# Designing a nanobody against plastocyanin

The target is a bacterial plastocyanin.

Target sequence: MKLTPLIAAAFLTAGAAMAAGTHDGGHGHDDGHMAGHGHADMMQVGRPGTPEEASRTIEITMRETSDGEMLFEPDDLSFEPGETVRLRIHNAGEVEHEFVMDTHDNNEEHRKLMQKFPEMEHDDPNAIRLAPGETGDIVWSFANTGAFQFACLIPGHMEAGMHGPIHVQSN

Starting nanobody, numbered sequentially like the target: EVQLVESGGGLVQPGGSLRLSCVGSGRTLENAFGGWYRQAPGQEPEFLARIITAGLEFYADSVKGRFTISRDLAKSTVYLQMDYLKPEDTAVYYCNARDYIRGIDAWGQGTQVTVSS

The predicted pose of the binder on its target:
Amino acid sequence: MKLTPLIAAAFLTAGAAMAAGTHDGGHGHDDGHMAGHGHADMMQVGRPGTPEEASRTIEITMRETSDGEMLFEPDDLSFEPGETVRLRIHNAGEVEHEFVMDTHDNNEEHRKLMQKFPEMEHDDPNAIRLAPGETGDIVWSFANTGAFQFACLIPGHMEAGMHGPIHVQSN
Amino acid sequence: EVQLVESGGGLVQPGGSLRLSCVGSGRTLENAFGGWYRQAPGQEPEFLARIITAGLEFYADSVKGRFTISRDLAKSTVYLQMDYLKPEDTAVYYCNARDYIRGIDAWGQGTQVTVSS
Repeated sequence: MKLTPLIAAAFLTAGAAMAAGTHDGGHGHDDGHMAGHGHADMMQVGRPGTPEEASRTIEITMRETSDGEMLFEPDDLSFEPGETVRLRIHNAGEVEHEFVMDTHDNNEEHRKLMQKFPEMEHDDPNAIRLAPGETGDIVWSFANTGAFQFACLIPGHMEAGMHGPIHVQSN
Repeated sequence: EVQLVESGGGLVQPGGSLRLSCVGSGRTLENAFGGWYRQAPGQEPEFLARIITAGLEFYADSVKGRFTISRDLAKSTVYLQMDYLKPEDTAVYYCNARDYIRGIDAWGQGTQVTVSS
């Protein structure tokens, strides 16, 4: 699985975190450090987790209203830094939807790219696309404090209201 | 300022048809989703139709099968084709443009539709 375009955004804002955190130990281990980057899965919004790490399951529903708005329920998410959770996402709607979590800037850039190339396929660990009636899981570790966003980036859906905040903070 | 202008309203007999147009100025309808609402005197506003993109439209049950929403992005225009009109369709019809990313929720001033013999 290839790293996503989201690496560029993590590269911008996580330059200290991504470059400083794991790269500071790489001067003796440059063979594994450079190519695949064992740390390449660390994004500003966090990294993939394992089911064994997950402390709880969060149920998320995607749907449309009768007047054409699109939404997630719940419409906001909050986590403690370092918390690993199972995000169980169900599409209760009549059309395809996705759940993508990232920074606001990265989601905006991805949204614009999807509008230009709507047939573009991507397979990113921070995202899942679900047909009507489907359920899927993302197990995610929210390692970094910050304000992030979840959204559907299928053309038109975010504009129709399909997004919400992710808060990663103590308490 | 975001502006929308409706046109095409008027007096029509029961069973007739009208086509409403909603023209957006500036960047109002770029990537925005058009919608139509109506309000009769003394009633709450009623949602009629919304278009997200070509092939993804939503209709209120009261107008499904009789009303059709469409758009022409090159002309910055959203349309409402209304067929088989009934006296209870008499109302002021409002165009709406919405975009949660840009924070747009714009309304036109309305166009009167009167269905009477």

All structures and binding outcomes here are computed predictions, not measurements.

## Step 1: Valine in place of Phe33

The modeled complex suggests that valine in place of Phe33, in the binder's CDR1, leaves binding about the same as in the starting design. Both side chains rest against target Glu159 and Ala160, so these contacts apparently do not require an aromatic ring. The starting design remains the incumbent, the best design so far.

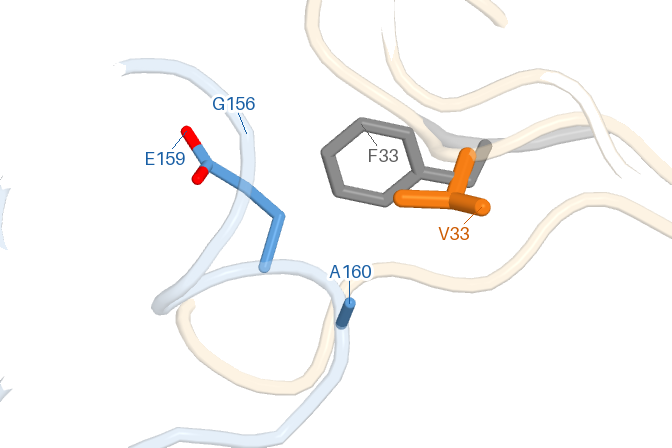
Valine in place of Phe33 near target Gly156, Glu159 and Ala160, with the old side chain gray, the new one orange and target residues blue. Dashes in these pictures mark polar contacts in a single prediction; some don't hold up in repeat predictions, and the text doesn't count them.

## Step 2: Glutamine in place of Phe58

With the incumbent as the baseline, glutamine in place of Phe58 in CDR2 sharply lowers predicted affinity. The phenylalanine lies against target Glu64, Gly68 and Met70, whereas the variant cannot be placed reliably on the target. A flexible polar amide is probably a poor substitute for a flat ring covering glycine and methionine. Phe58 stays.

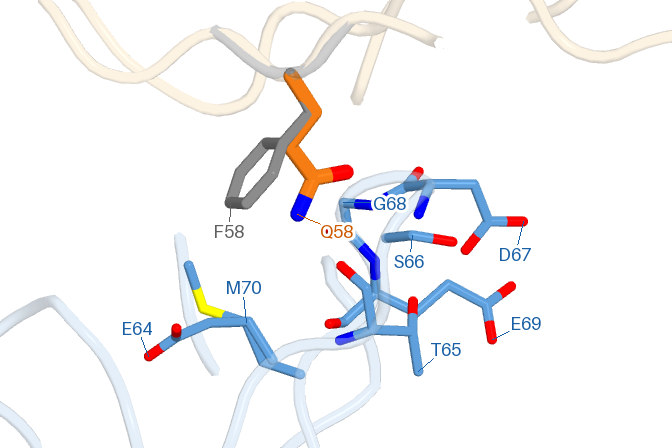
Glutamine in place of Phe58, overlaid on the incumbent's pose, with target residues Glu64 through Met70.

## Step 3: Tryptophan in place of Phe33

Predicted binding deteriorates with tryptophan in place of Phe33. The variant's position is too uncertain to tell whether the contacts with target Glu159 and Ala160 survive. Since the smaller valine is tolerated, a reasonable inference is that the indole needs more room than this site offers. The mutation is dropped.

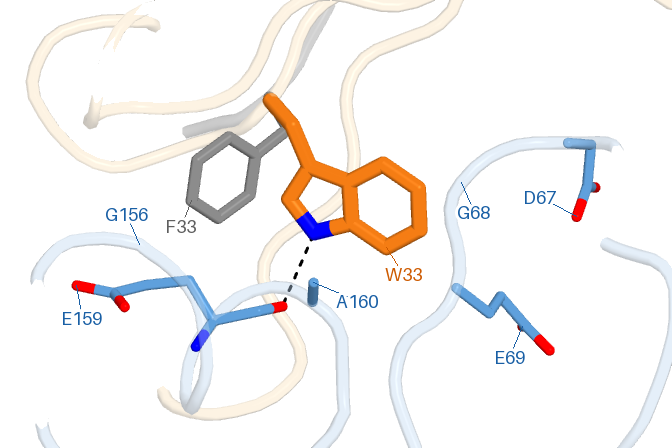
Tryptophan in place of Phe33, with target residues including Glu69, Glu159 and Ala160.

## Step 4: Alanine in place of Tyr100

Modeling suggests that alanine in place of Tyr100 in CDR3 greatly loosens binding relative to the incumbent. The tyrosine hydrogen-bonds to target Glu69 and fits against that residue, Glu159, Ala160 and Gly161, while its backbone hydrogen-bonds to the backbone of Glu159. The alanine variant has no dependable binding geometry, plausibly because a methyl group can neither span this surface nor donate a hydrogen bond. Tyr100 is retained.

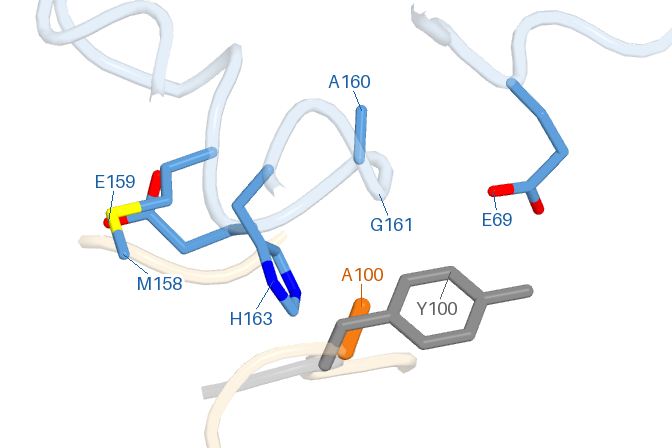
Alanine in place of Tyr100, with target Glu69, Met158 through Gly161, and His163.

## Step 5: Aspartate in place of Ile52

Against the incumbent, aspartate in place of Ile52 in CDR2 lowers computed affinity by a wide margin. The isoleucine touches target Gly156, and the variant yields no trustworthy complex. Burying a carboxylate against glycine would cost it water without supplying a countercharge, which may explain the loss. The incumbent stands.

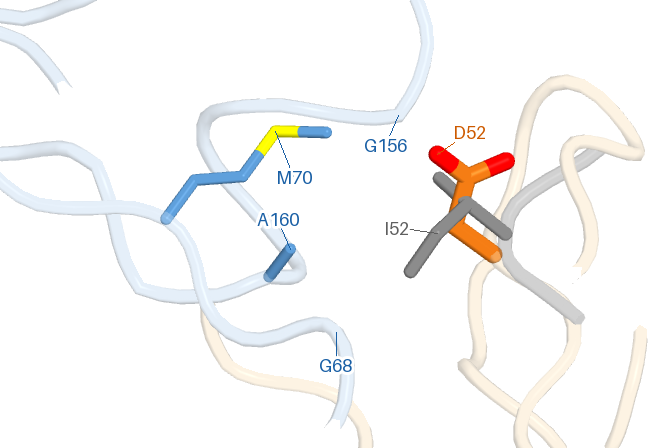
Aspartate in place of Ile52, overlaid on the incumbent's pose, with target Gly68, Met70, Gly156 and Ala160.

## Step 6: Histidine in place of Asp99

Predicted binding deteriorates severely with histidine in place of Asp99 in CDR3. The aspartate lies against target Glu159, and the histidine's contacts cannot be assigned with confidence. Removing an acid beside another acid might seem helpful, so simple charge matching does not explain the result. The ring may be too bulky, or the loop may depend on aspartate for its shape. Asp99 stays.

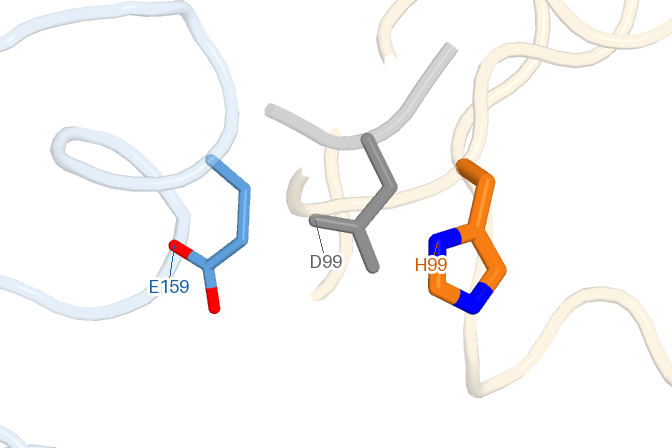
Histidine in place of Asp99, beside target Glu159.

## Step 7: Asparagine in place of Ile52

The model suggests that asparagine in place of Ile52 gives far looser binding than the incumbent. No reliable arrangement emerges to compare with the isoleucine's contact at target Gly156. Asparagine is neutral, so charge alone cannot account for the losses here, and polarity or shape is a likelier cause. The mutation is discarded.

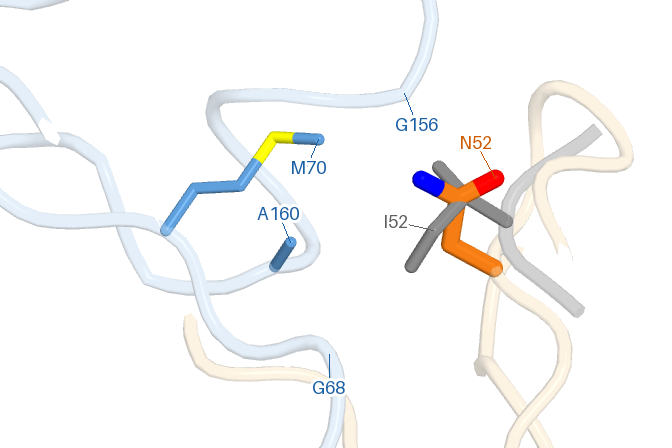
Asparagine in place of Ile52, with target Gly68, Met70, Gly156 and Ala160.

## Step 8: Threonine in place of Ile52

With the incumbent as the baseline, threonine in place of Ile52 greatly lowers expected affinity. Its placement on the target is again uncertain. Threonine shares isoleucine's beta branch but is shorter and carries a hydroxyl. Together, the substitutions suggest that the surface around target Gly156 needs nonpolar bulk, and that branching alone is not enough. Ile52 stays.

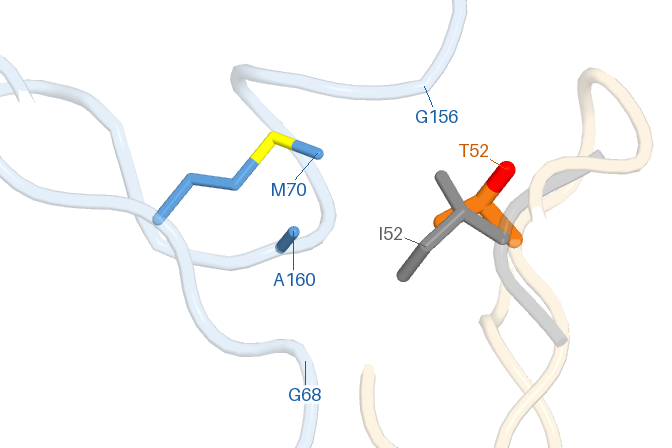
Threonine in place of Ile52, with target Gly68, Met70, Gly156 and Ala160.

## Step 9: Alanine in place of Phe33, valine in place of Ile101

Predicted binding improves with alanine in place of Phe33 and valine in place of Ile101. Ala33 gives up the contacts with target Glu159 and Ala160, while Val101 in CDR3 keeps those with target Arg111, Met158 and Glu159. Elsewhere, binder Thr53 now meets target Pro155. Smaller side chains may let the loops settle closer, although neither mutation can be credited alone. The double mutant becomes the incumbent.

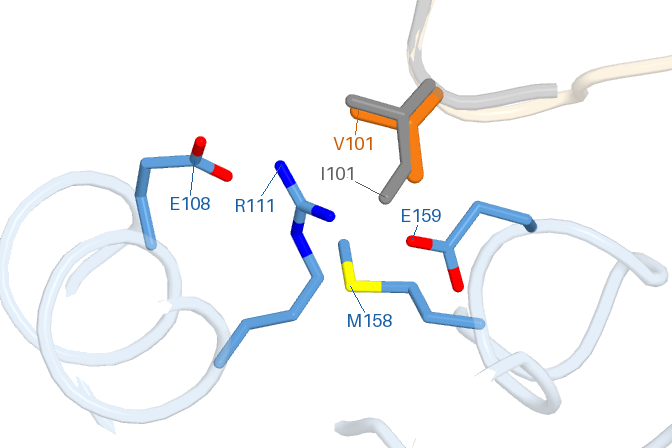
Valine in place of Ile101, with target Glu108, Arg111, Met158 and Glu159.

## Step 10: Asparagine in place of Asp99

The modeled complex suggests that asparagine in place of Asp99 loosens binding relative to the new incumbent. The amide still touches target Glu159, but binder Thr53 loses its contact with target Pro155. Because size hardly changes, the carboxylate itself may help to position the binder. The mutation is not kept.

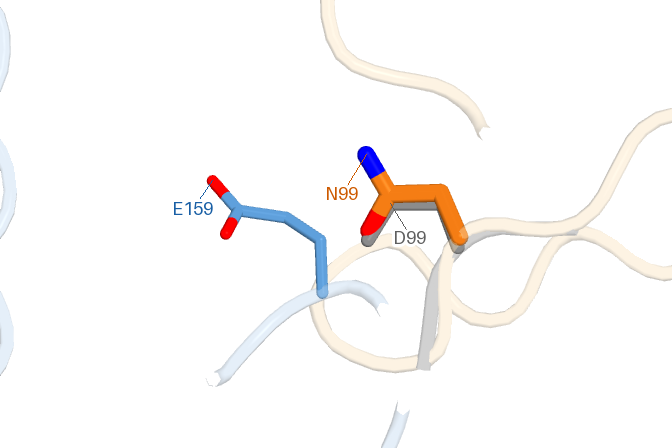
Asparagine in place of Asp99, beside target Glu159.

## Step 11: Glycine in place of Ala54

Compared with the incumbent, glycine in place of Ala54 in CDR2 raises predicted affinity. Neither residue makes a lasting contact with the target, so direct interactions do not explain the gain, but the binder shifts on the surface. Glycine permits backbone angles that alanine disfavors and may let the loop seat differently. Gly54 is carried forward.

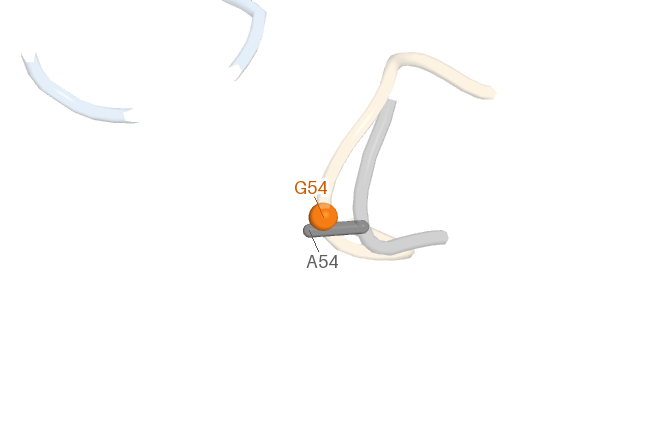
Glycine in place of Ala54, with no target residue near enough to be drawn.

## Step 12: Asparagine in place of Asp99, with Gly54 present

Computed binding deteriorates when asparagine in place of Asp99 is tried on this incumbent. The contact with target Glu159 persists, while binder Thr53 parts from target Pro155 and Gly156. A CDR3 mutation again costs contacts in CDR2, which supports an indirect, positioning role for the aspartate. Asp99 stays.

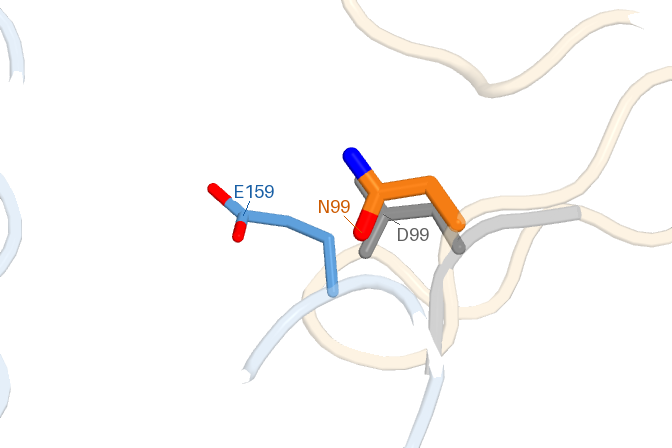
Asparagine in place of Asp99, next to target Glu159.

## Step 13: Serine in place of Asn31, glutamate in place of Phe58

Modeling suggests that serine in place of Asn31, with glutamate in place of Phe58, loosens binding drastically. In the incumbent, Asn31 of CDR1 only grazes target Arg111, Gln115 and Glu159, while Phe58 covers target Glu64, Gly68 and Met70. The variant finds no well-defined orientation. Trading the ring for an acid beside an acidic stretch is the likelier cause, given step 2, but the effects are not separated. Both mutations are dropped.

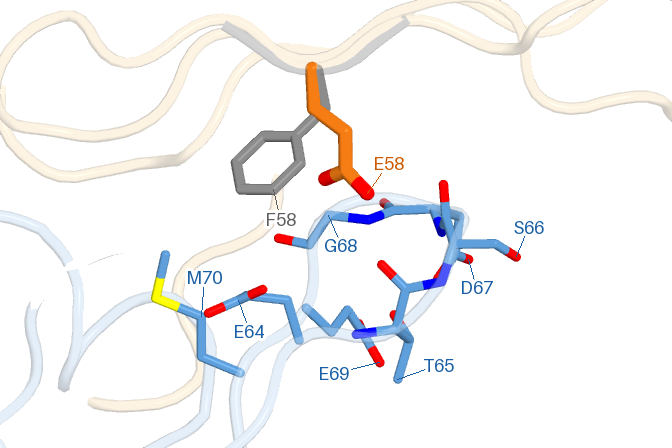
Glutamate in place of Phe58, overlaid on the incumbent's pose, with target residues Glu64 through Met70.

## Step 14: Isoleucine in place of Thr53, arginine in place of Tyr100

With the incumbent as the baseline, isoleucine in place of Thr53 and arginine in place of Tyr100 together raise predicted affinity. Ile53 keeps the contacts with target Pro155 and Gly156 and also reaches Glu159. Arg100 forms a salt bridge with target Glu69, where tyrosine made a hydrogen bond. It preserves the backbone pairing with target Glu159 and the fit along Glu159 to Gly161, and adds a backbone-mediated hydrogen bond with target His163.

Binder Arg50 also gains a salt bridge to target Glu69, although binder Arg102 approaches the like charge of target Arg111. Added nonpolar contact and charge pairing could each contribute, and this step cannot distinguish them. Both mutations enter the incumbent.

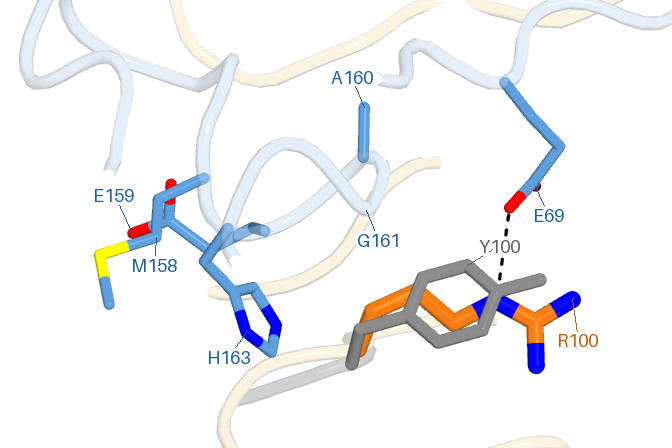
Arginine in place of Tyr100, with target Glu69, Met158 through Gly161, and His163.

## Step 15: Phenylalanine in place of Ile53

Predicted binding improves with phenylalanine in place of Ile53. The ring stays against target Pro155 and Gly156 and exchanges the contact with Glu159 for one with Gln115. Binder Asn31 now hydrogen-bonds to target Gln115 and touches Glu159, and binder Arg102 no longer crowds target Arg111. Aromatic faces sit well on proline and glycine, which may explain the gain along with the eased repulsion. Phe53 is carried forward.

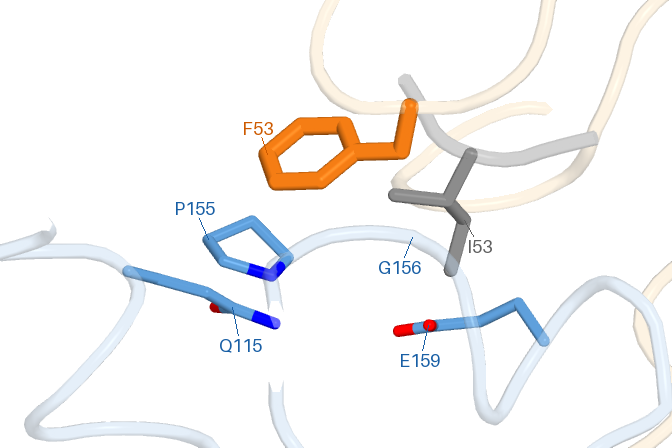
Phenylalanine in place of Ile53, with target Gln115, Pro155, Gly156 and Glu159.

## Step 16: Tyrosine in place of Arg100

The modeled complex suggests that tyrosine in place of Arg100 does not appreciably change binding. The salt bridge to target Glu69 reverts to a hydrogen bond and the link to target His163 disappears, but the backbone pairing and the contacts along target Glu159 to Gly161 remain. Reach and hydrogen bonding appear to matter more here than charge. The incumbent keeps Arg100.

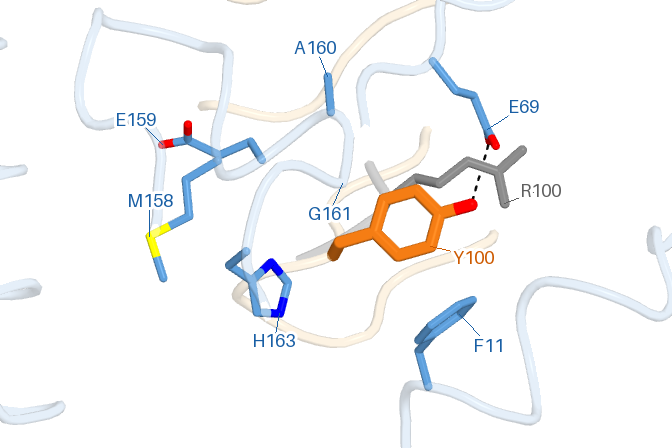
Tyrosine in place of Arg100, with target residues including Glu69, Glu159 and His163.

## Step 17: Asparagine in place of Asp99, tyrosine in place of Arg100

Relative to the incumbent, asparagine in place of Asp99 combined with tyrosine in place of Arg100 lowers computed affinity. Asn99 still meets target Glu159 and Tyr100 makes the same contacts as in step 16, but the binder's orientation changes. Since tyrosine alone is roughly neutral, asparagine is the probable cause, consistent with steps 10 and 12. Neither mutation is kept.

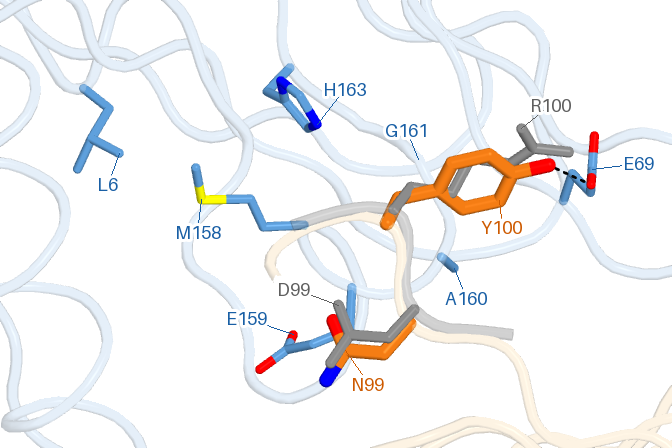
Tyrosine in place of Arg100 and asparagine in place of Asp99, with target residues including Glu69, Glu159 and His163.

## Step 18: Asparagine in place of Ala32, tyrosine in place of Arg100

Predicted binding deteriorates steeply with asparagine in place of Ala32 and tyrosine in place of Arg100. Ala32 in CDR1 has no persistent target contact and the variant cannot be positioned with confidence, so contacts offer no explanation. Step 16 points toward the asparagine, whose larger polar side chain may disturb the loop. The incumbent is unchanged.

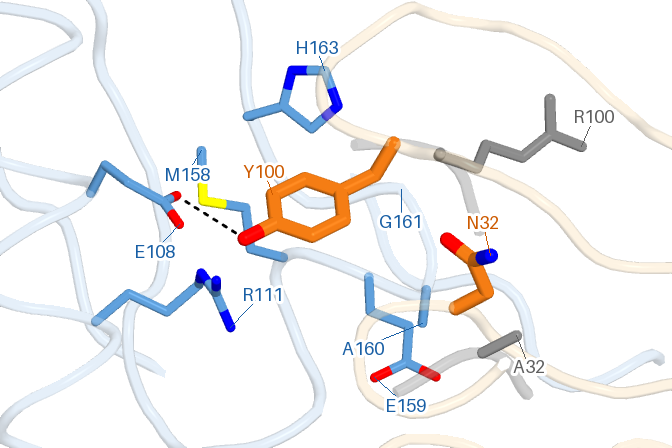
Tyrosine in place of Arg100 and asparagine in place of Ala32, with target residues including Arg111, Glu159 and His163.

## The resulting design

The best design is that of step 15. It differs from the start by Ala33, Phe53, Gly54, Arg100 and Val101, and it is predicted to bind far better, with a confidently modeled interface.

Final sequence: EVQLVESGGGLVQPGGSLRLSCVGSGRTLENAAGGWYRQAPGQEPEFLARIIFGGLEFYADSVKGRFTISRDLAKSTVYLQMDYLKPEDTAVYYCNARDRVRGIDAWGQGTQVTVSS

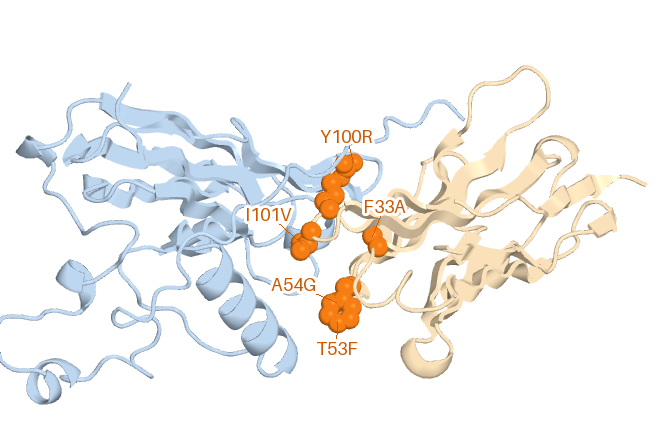
The whole final complex, with the target pale blue, the binder pale orange and side chains that differ from the start as orange spheres.

## What this target wants from a binder

The predictions favor a nonpolar CDR2. Binder Phe58 covers target Glu64, Gly68 and Met70, and Ile52, initially against target Gly156, meets Met70 in the final complex. Position 53 does best with an aromatic ring over target Gln115, Pro155 and Gly156, and glycine is favored beside it at 54.

In CDR3, the predictions favor a long hydrogen-bond donor at 100, either arginine or tyrosine, that reaches target Glu69 while pairing its backbone with target Glu159. Aspartate is preferred at 99, and an aliphatic residue at 101 lies against target Met158 and Glu159. Binder Arg98 forms a salt bridge with target Glu69 and binder Arg50 hydrogen-bonds to the backbone of target Asp67, though neither arginine is tested by mutation.

The predictions argue against polar or acidic side chains at binder positions 52 and 58, alanine at 100, histidine or asparagine at 99, and probably asparagine at 32. At 33 they tolerate a small side chain and disfavor the bulk of tryptophan.